Shaping a minibinder against a MarR-type protein

Our target is an HTH MarR-type domain-containing protein from Actinomycetes, possibly just one domain of it, with this sequence: MTAPGHASPRLAVETWESLFRAQVTIMRRLQSDPVWDGLTLREYDVLFSLTKGPDEGMRLRDLNVYILLSQPSLSRMVDRLATRGLVERTSAPDDARGTLVRLTPAGRDLQRATGRAHARAIATYVGGALDDDELATLGALLERLRAAQSTIPDAVDPRADGRRP

We start from this 83-residue minibinder: SKYFFKYLPEDDLTEEERNFARIFEKSFGGASEQFQRTYAKILYVAFKRMREAGFSLEEIQEIFDGVKTPEEVAALQAAAKAL

The two are predicted to dock like this:
Amino acid sequence: MTAPGHASPRLAVETWESLFRAQVTIMRRLQSDPVWDGLTLREYDVLFSLTKGPDEGMRLRDLNVYILLSQPSLSRMVDRLATRGLVERTSAPDDARGTLVRLTPAGRDLQRATGRAHARAIATYVGGALDDDELATLGALLERLRAAQSTIPDAVDPRADGRRP
Amino acid sequence: SKYFFKYLPEDDLTEEERNFARIFEKSFGGASEQFQRTYAKILYVAFKRMREAGFSLEEIQEIFDGVKTPEEVAALQAAAKAL
């Protein structure tokens, strides 16, 4: 039994490979699902992220924390969503130079309908493979793995040697 | 709570899901964000098993109020699985 925080390197690498392959396989199925109705998964993520933000909207840089795109690319995506009437840009209440992005009613309706269908697909592909206990345990383990990253030292020492104090 | 049902619109939650969210918030809303994110799913499955076994919401609230540590969560998980 490995002490906490000292799992064997080979098992850690093999486990990462399994996680990566599962994510890729499931994501391909989710992206191929016809539930998107002219909305890309990345566009859906923007709409979803806005539902979790303040009613007045989010600054582009704050939205970008959750969206893996360059800020210019995210700005262009937001403009396309705005052209479709799904989001709008407004002035920030505390900064007339700042711009907020928020959902329109049409954007919220599309997010809700797409979100229901997306959740059903996830339930099918993930819930069809693992039972409730397995899902709950896996979820807890994944949260621990994610949260630990901020406290794990860099694998490559900036001082360019293997000596540590 | 915001750490479990975040991917669904609020009006799509079932009555039992709302019951869980309320009980979880009362017992664990003061715990760290990390604790809540890590254990909400395990506690939800335990909640479902206890409800299926006939436990009342009051009984589950009292049980959840007594759980403070990861070890106690694991013990509850094992006990609920045995139901």

The site is helical. The binder's second helix lies along the target from Asp132 to Ala147, where small alanines sit between charged residues. A binder loop reaches the target's Arg112 and Arg116, and the binder's fourth helix meets the target's Thr137. All the structures and changes in binding we discuss are computed predictions, not measurements. Each step makes substitutions in the best design so far and is compared with it.

We begin in the binder's fourth helix, with Gln77 to Leu and Lys81 to Asn. Gln77 hydrogen-bonds to the target's Thr137, and Lys81 grazes the target's Asp133. This variant is expected to be a much weaker binder, and it cannot be placed reliably on the target. Leucine's side chain cannot make that hydrogen bond, which may be part of the cost.

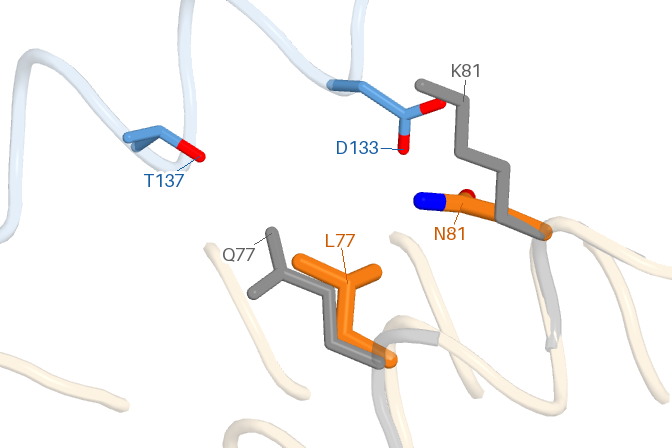
Gln77 to Leu and Lys81 to Asn, overlaid on the starting pose near target Asp133 and Thr137, with old side chains gray, new ones orange and target residues blue. Each close-up shows one of several predicted models, with close polar atoms joined by dashes; the text goes by what most predictions agree on, which may be fewer bonds.

Next, in the second helix, we take Arg37 to Gln, Lys41 to Gly, Val45 to Ser and Lys48 to Arg. The first three rest on the target's Glu143, Ala136 and Asp132 respectively, and Lys48 forms a salt bridge with that aspartate. We expect a far weaker binder, with no trustworthy pose. Glycine and serine probably strip away packing, and glycine may loosen the helix.

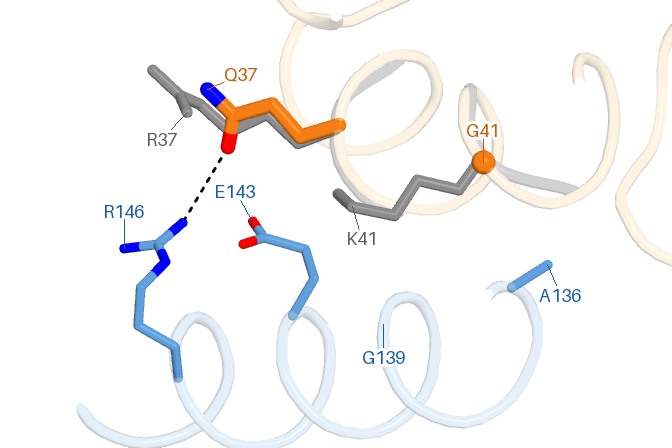
Arg37 to Gln and Lys41 to Gly, with target Ala136, Gly139, Glu143 and Arg146.

Now try Lys6 to Ile, Gln34 to Asp, Ile42 to Met and Arg49 to Tyr. Lys6, in the loop, brushes the target's Phe48, and Gln34 skims the target around Ala147. Ile42 sits on the target's Ala136, while Arg49 pairs with its Asp133. The prediction is a much weaker binder whose position is uncertain. Losing arginine's charge beside an aspartate is one plausible cause.

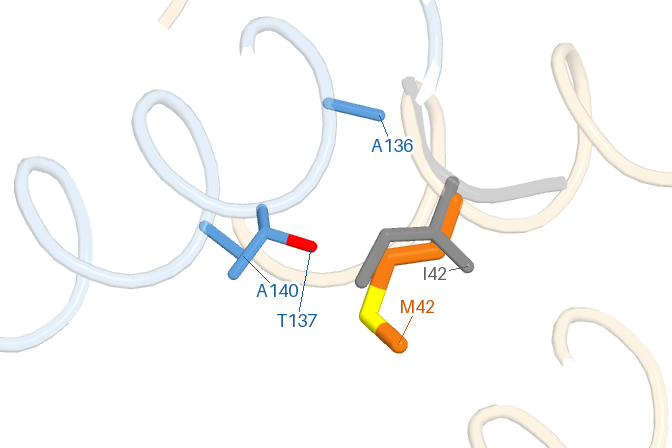
Ile42 to Met, overlaid on the starting pose, with target Ala136, Thr137 and Ala140.

The fourth step makes Pro9 to Val, Asp11 to Phe, Asp12 to Asn and Lys48 to Glu. In the loop, Pro9 leans on the target's Arg112, Asp11 grazes its Arg116, and Asp12 forms a salt bridge with that arginine. Lys48 pairs with the target's Asp132. A far weaker binder is expected, and no dependable pose emerges. The loop loses negative charge beside arginines while the helix gains it beside an aspartate, and both could hurt.

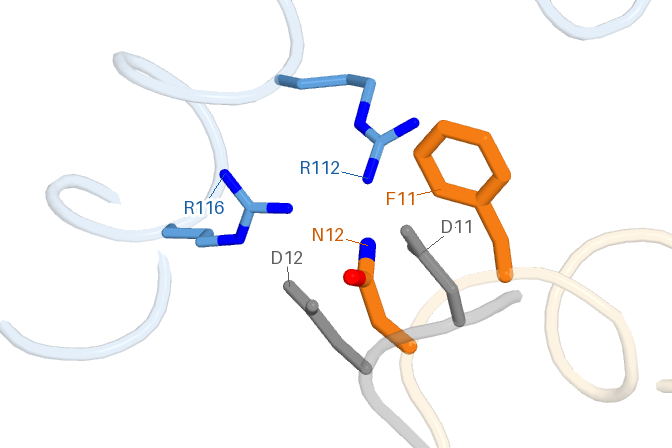
Asp12 to Asn and Asp11 to Phe, overlaid on the starting pose, with target Arg112 and Arg116.

Consider Tyr7 to Phe, Leu8 to Phe, Pro9 to Asp and Ile42 to Leu. Tyr7 has no lasting contact, Leu8 just reaches the target's Ala119, and Pro9 and Ile42 rest on the target's Arg112 and Ala136. This is predicted to be a much weaker binder, without a settled placement. Proline may be holding the loop in shape, or isoleucine's branching may suit the alanine surface.

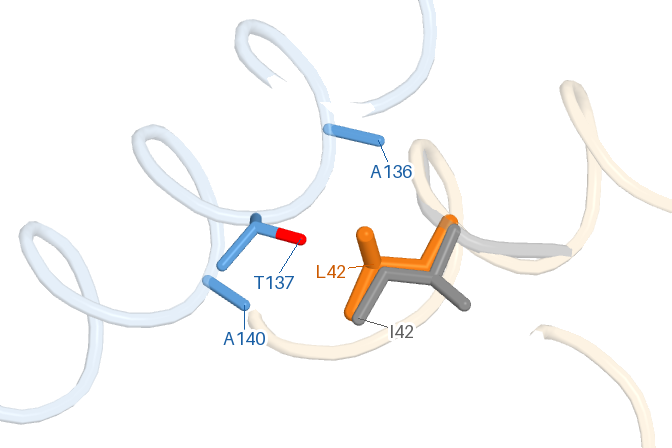
Ile42 to Leu, overlaid on the starting pose, with target Ala136, Thr137 and Ala140.

Then come Lys6 to Ser, Leu8 to Met, Asp12 to Arg and Arg49 to Tyr. The first two lightly touch the target's Phe48 and Ala119, and the others form salt bridges with its Arg116 and Asp133. We again expect a far weaker binder, and cannot say where it sits. Both charge pairs are removed, and the binder's Arg12 would likely repel the target's Arg116.

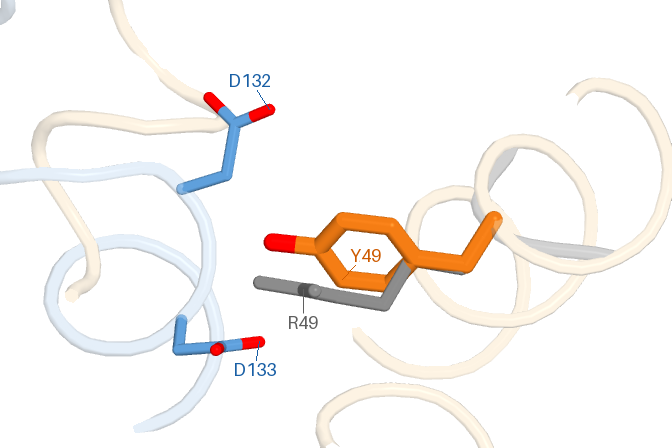
Arg49 to Tyr, overlaid on the starting pose, with target Asp132 and Asp133.

Step seven replaces lysines: Lys6 to Asp, Lys41 to His, Lys48 to Tyr and Lys81 to Asn. On the target, these respectively graze Phe48, lie against Ala136, pair with Asp132 and brush Asp133. The result is expected to be a much weaker binder, with an unreliable pose. Removing so much positive charge, some of it near the target's aspartates, may be responsible.

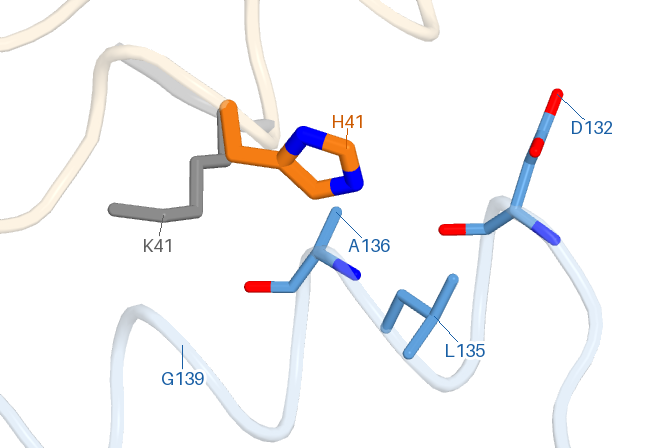
Lys41 to His, overlaid on the starting pose, with target Asp132, Leu135, Ala136 and Gly139.

What about Arg49 to Glu with Lys81 to Met? Both original residues face the target's Asp133, the arginine through a salt bridge and the lysine only glancingly. The calculation points to a far weaker binder and offers no convincing placement. Glutamate would turn attraction to that aspartate into repulsion, and methionine has no charge to offset it.

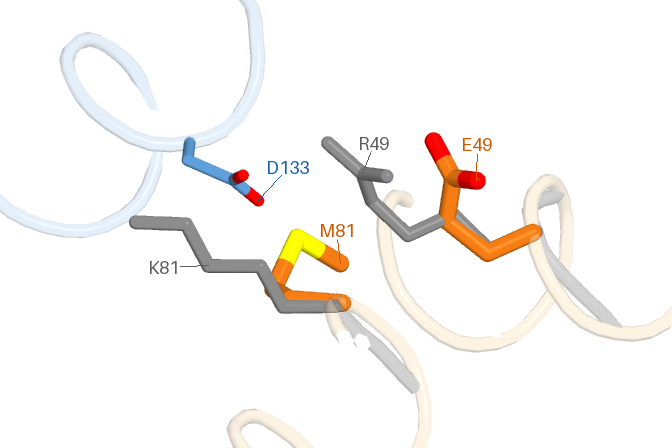
Arg49 to Glu and Lys81 to Met, overlaid on the starting pose, with target Asp133.

Back in the loop, we make Pro9 to Trp and Asp11 to Tyr, where the old residues rest on the target's Arg112 and skim its Arg116. Expect a much weaker binder, with its pose in doubt. Aromatic rings can stack on arginines, but here the extra bulk, or the loss of proline's stiffness, may disturb the loop.

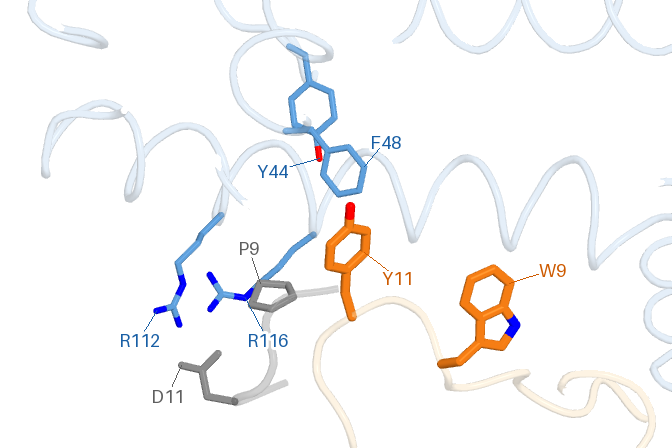
Asp11 to Tyr and Pro9 to Trp, overlaid on the starting pose, with target Tyr44, Phe48, Arg112 and Arg116.

The tenth step pairs Asp11 to Asn with Thr38 to Val. Asp11 grazes the target's Arg116, and Thr38, in the second helix, lies against its Ala140 and Arg144. This one is expected to be a weaker binder. Val38 keeps those neighbors and adds the target's Glu143, while Asn11 loses steady contact. The missing loop charge or threonine hydroxyl may outweigh the added packing.

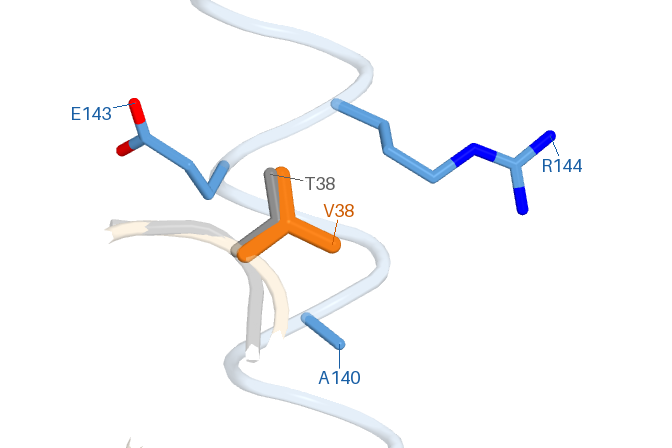
Thr38 to Val, with target Ala140, Glu143 and Arg144.

Now take Tyr7 to Phe, Arg37 to Leu, Thr38 to Asn and Val45 to Gly. Tyr7 has no steady partner. Arg37 lies on the target's Glu143, close to the like charge of its Arg146, while Thr38 meets the target's Ala140 and Arg144, and Val45 its Asp132. A much weaker binder is predicted, with no reliable arrangement. Any relief of repulsion is perhaps outweighed by lost packing along the helix.

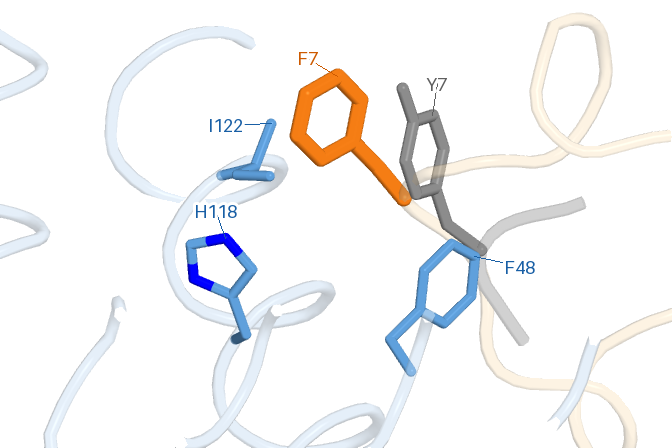
Tyr7 to Phe, with target Phe48, His118 and Ile122.

Next are Lys6 to Tyr and Lys41 to Arg. Lys6 only brushes the target's Phe48, and Lys41 rests on its Ala136. This variant is expected to be a stronger binder, and it replaces the starting sequence as the best design so far. Tyr6 settles against the target's Phe48 and Lys52, with a backbone hydrogen bond to that lysine. Arg41 covers the target's Gly139 as well as Ala136. A ring plausibly suits the aromatic patch, and a long side chain the low surface left by alanine and glycine, though we cannot divide the credit.

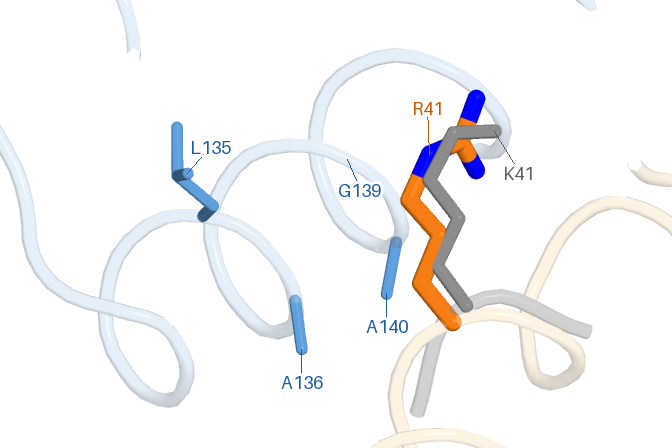
Lys41 to Arg, with target Leu135, Ala136, Gly139 and Ala140.

Carrying both substitutions forward, we try Pro9 to Lys and Arg49 to Ser. Pro9 now only grazes the target's Arg112, and Arg49 still pairs with its Asp133. We expect a far weaker binder, which cannot be positioned with confidence. Serine gives up the salt bridge, and lysine would bring positive charge toward the target's arginines, so either could be responsible.

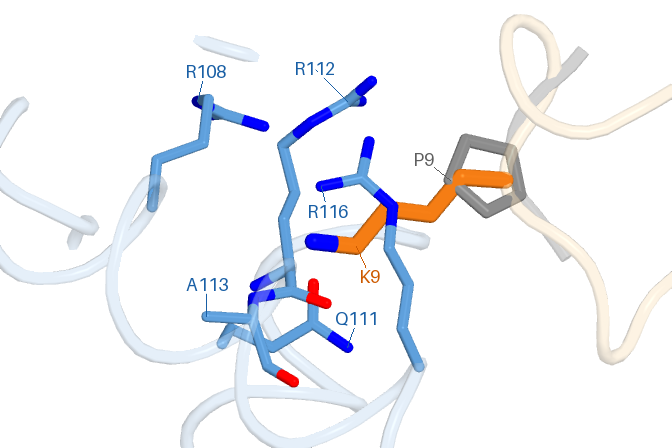
Pro9 to Lys, overlaid on the earlier pose, with target Arg108, Gln111, Arg112, Ala113 and Arg116.

Step fourteen makes Leu43 to Phe and Glu52 to Arg in the second helix, Glu59 to Gln in the third, and Ala82 to Lys in the fourth. None of these touches the target steadily. The prediction is a stronger binder, so all four are kept in the best design so far. The new residues make no steady contact either, leaving the gain unexplained by the interface. Internal packing or a more positive overall charge might contribute.

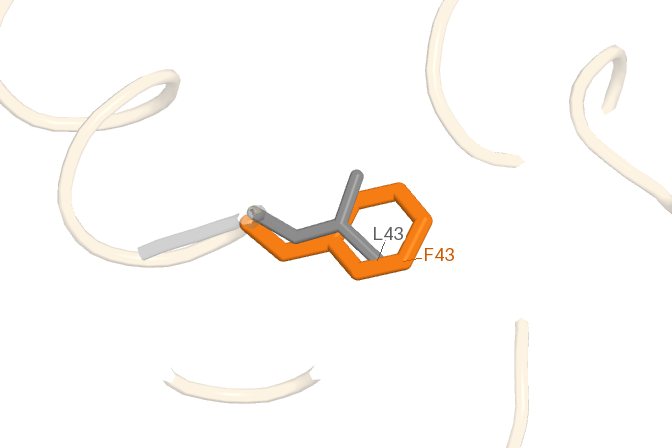
Leu43 to Phe, with no target residue close enough to draw.

From there we make Leu8 to Phe and Lys48 to Leu. Leu8 just reaches the target's Ala119, and Lys48 has its salt bridge to the target's Asp132. This is expected to be an equally strong binder, more or less, and we keep the previous design. Phe8 presses against Ala119, while Leu48 loses steady contact. The effects may cancel, or both may be small. Either way, this salt bridge looks dispensable here, so its loss alone may not explain the earlier setbacks.

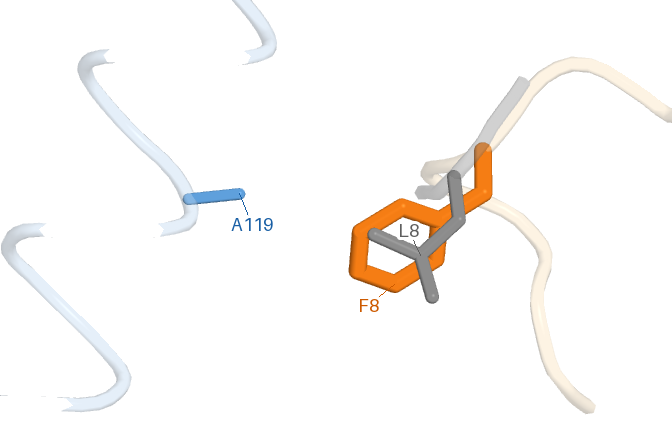
Leu8 to Phe, with target Ala119.

We turn to Asp12 to Tyr, Gln34 to Val, Thr38 to Gly and Lys81 to His. Asp12 pairs with the target's Arg116, Gln34 and Thr38 now rest on its Ala147 and Ala140, and Lys81 skims its Asp133. A much weaker binder is expected. Tyr12 still lies against Arg116 but has no salt bridge, and the smaller Val34 and Gly38 hardly reach their alanines. His81 gains a hydrogen bond to Asp133, while Gln77 loses its bond to the target's Thr137. The scattered losses probably outweigh that gain.

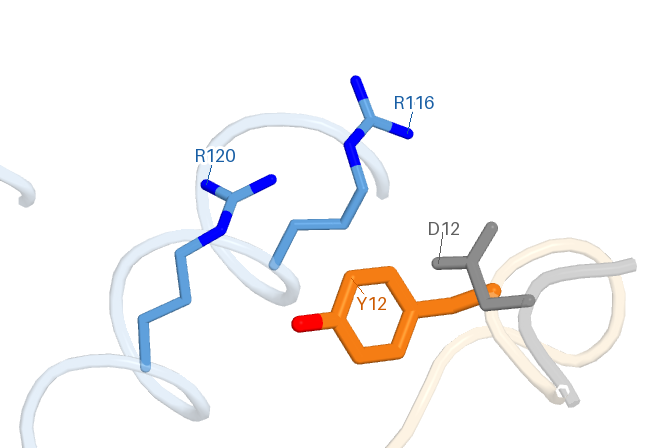
Asp12 to Tyr, with target Arg116 and Arg120.

Now consider Tyr6 to His, Tyr7 to Trp, Arg41 to Thr and Lys81 to Glu. Both tyrosines currently lie on the target's Phe48, with Tyr6 also meeting its Lys52. Arg41 spans the target's Ala136 and Gly139, and Lys81 grazes its Asp133. We expect a far weaker binder. His6 keeps the backbone hydrogen bond but loses the packing. Thr41 stays on Ala136 and hydrogen-bonds to its backbone, yet no longer reaches Gly139, and Glu81 sets a negative charge against Asp133. These changes likely cost more than is gained as Trp7, Ile42 and Val45 extend onto the target's Ala119, Ala140 and Ala136, respectively.

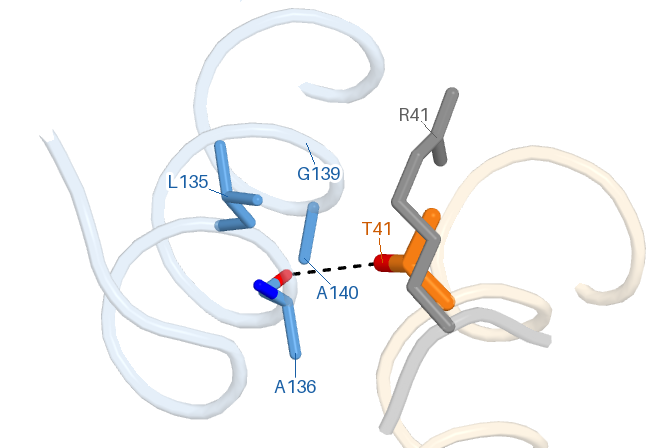
Arg41 to Thr, with target Leu135, Ala136, Gly139 and Ala140.

The overall best design is the one from step fourteen, with Tyr6, Arg41, Phe43, Arg52, Gln59 and Lys82. Its interface is confidently modelled, and it is expected to be a much stronger binder than the start.

Its sequence is: SKYFFYYLPEDDLTEEERNFARIFEKSFGGASEQFQRTYARIFYVAFKRMRRAGFSLEQIQEIFDGVKTPEEVAALQAAAKKL

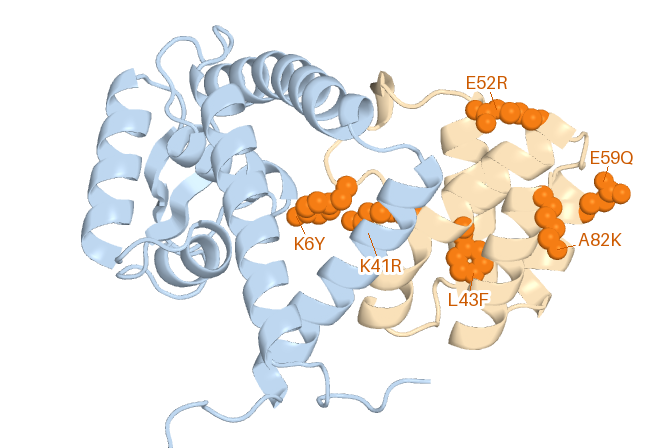
The final complex, with the target pale blue, the binder pale orange and side chains that differ from the start as orange spheres.

So what does this target want? Substitutions always came in groups, so our conclusions about single positions are inferences. The predictions favor tyrosines at binder positions 6 and 7 against the target's Phe48, and an acidic residue at 12 facing its Arg116. Along the second helix, they favor side chains that cover the target's small residues: Gln34 on Ala147, Thr38 on Ala140, Arg41 across Ala136 and Gly139, and Ile42 on Ala136. The binder's Arg37 and Val45 add packing on the target's Glu143 and Asp132.

They also favor a positive residue at binder position 49 for the target's Asp133, and a hydrogen-bonding side chain at 77 for its Thr137, while the lysine at 48 appears more negotiable. They disfavor acids facing the target's aspartates, positive charges near its Arg112 and Arg116, glycines in the binder's contact helix, and replacing the binder's Pro9. And they suggest looking beyond the interface, since one predicted gain comes entirely from residues with no steady target contact.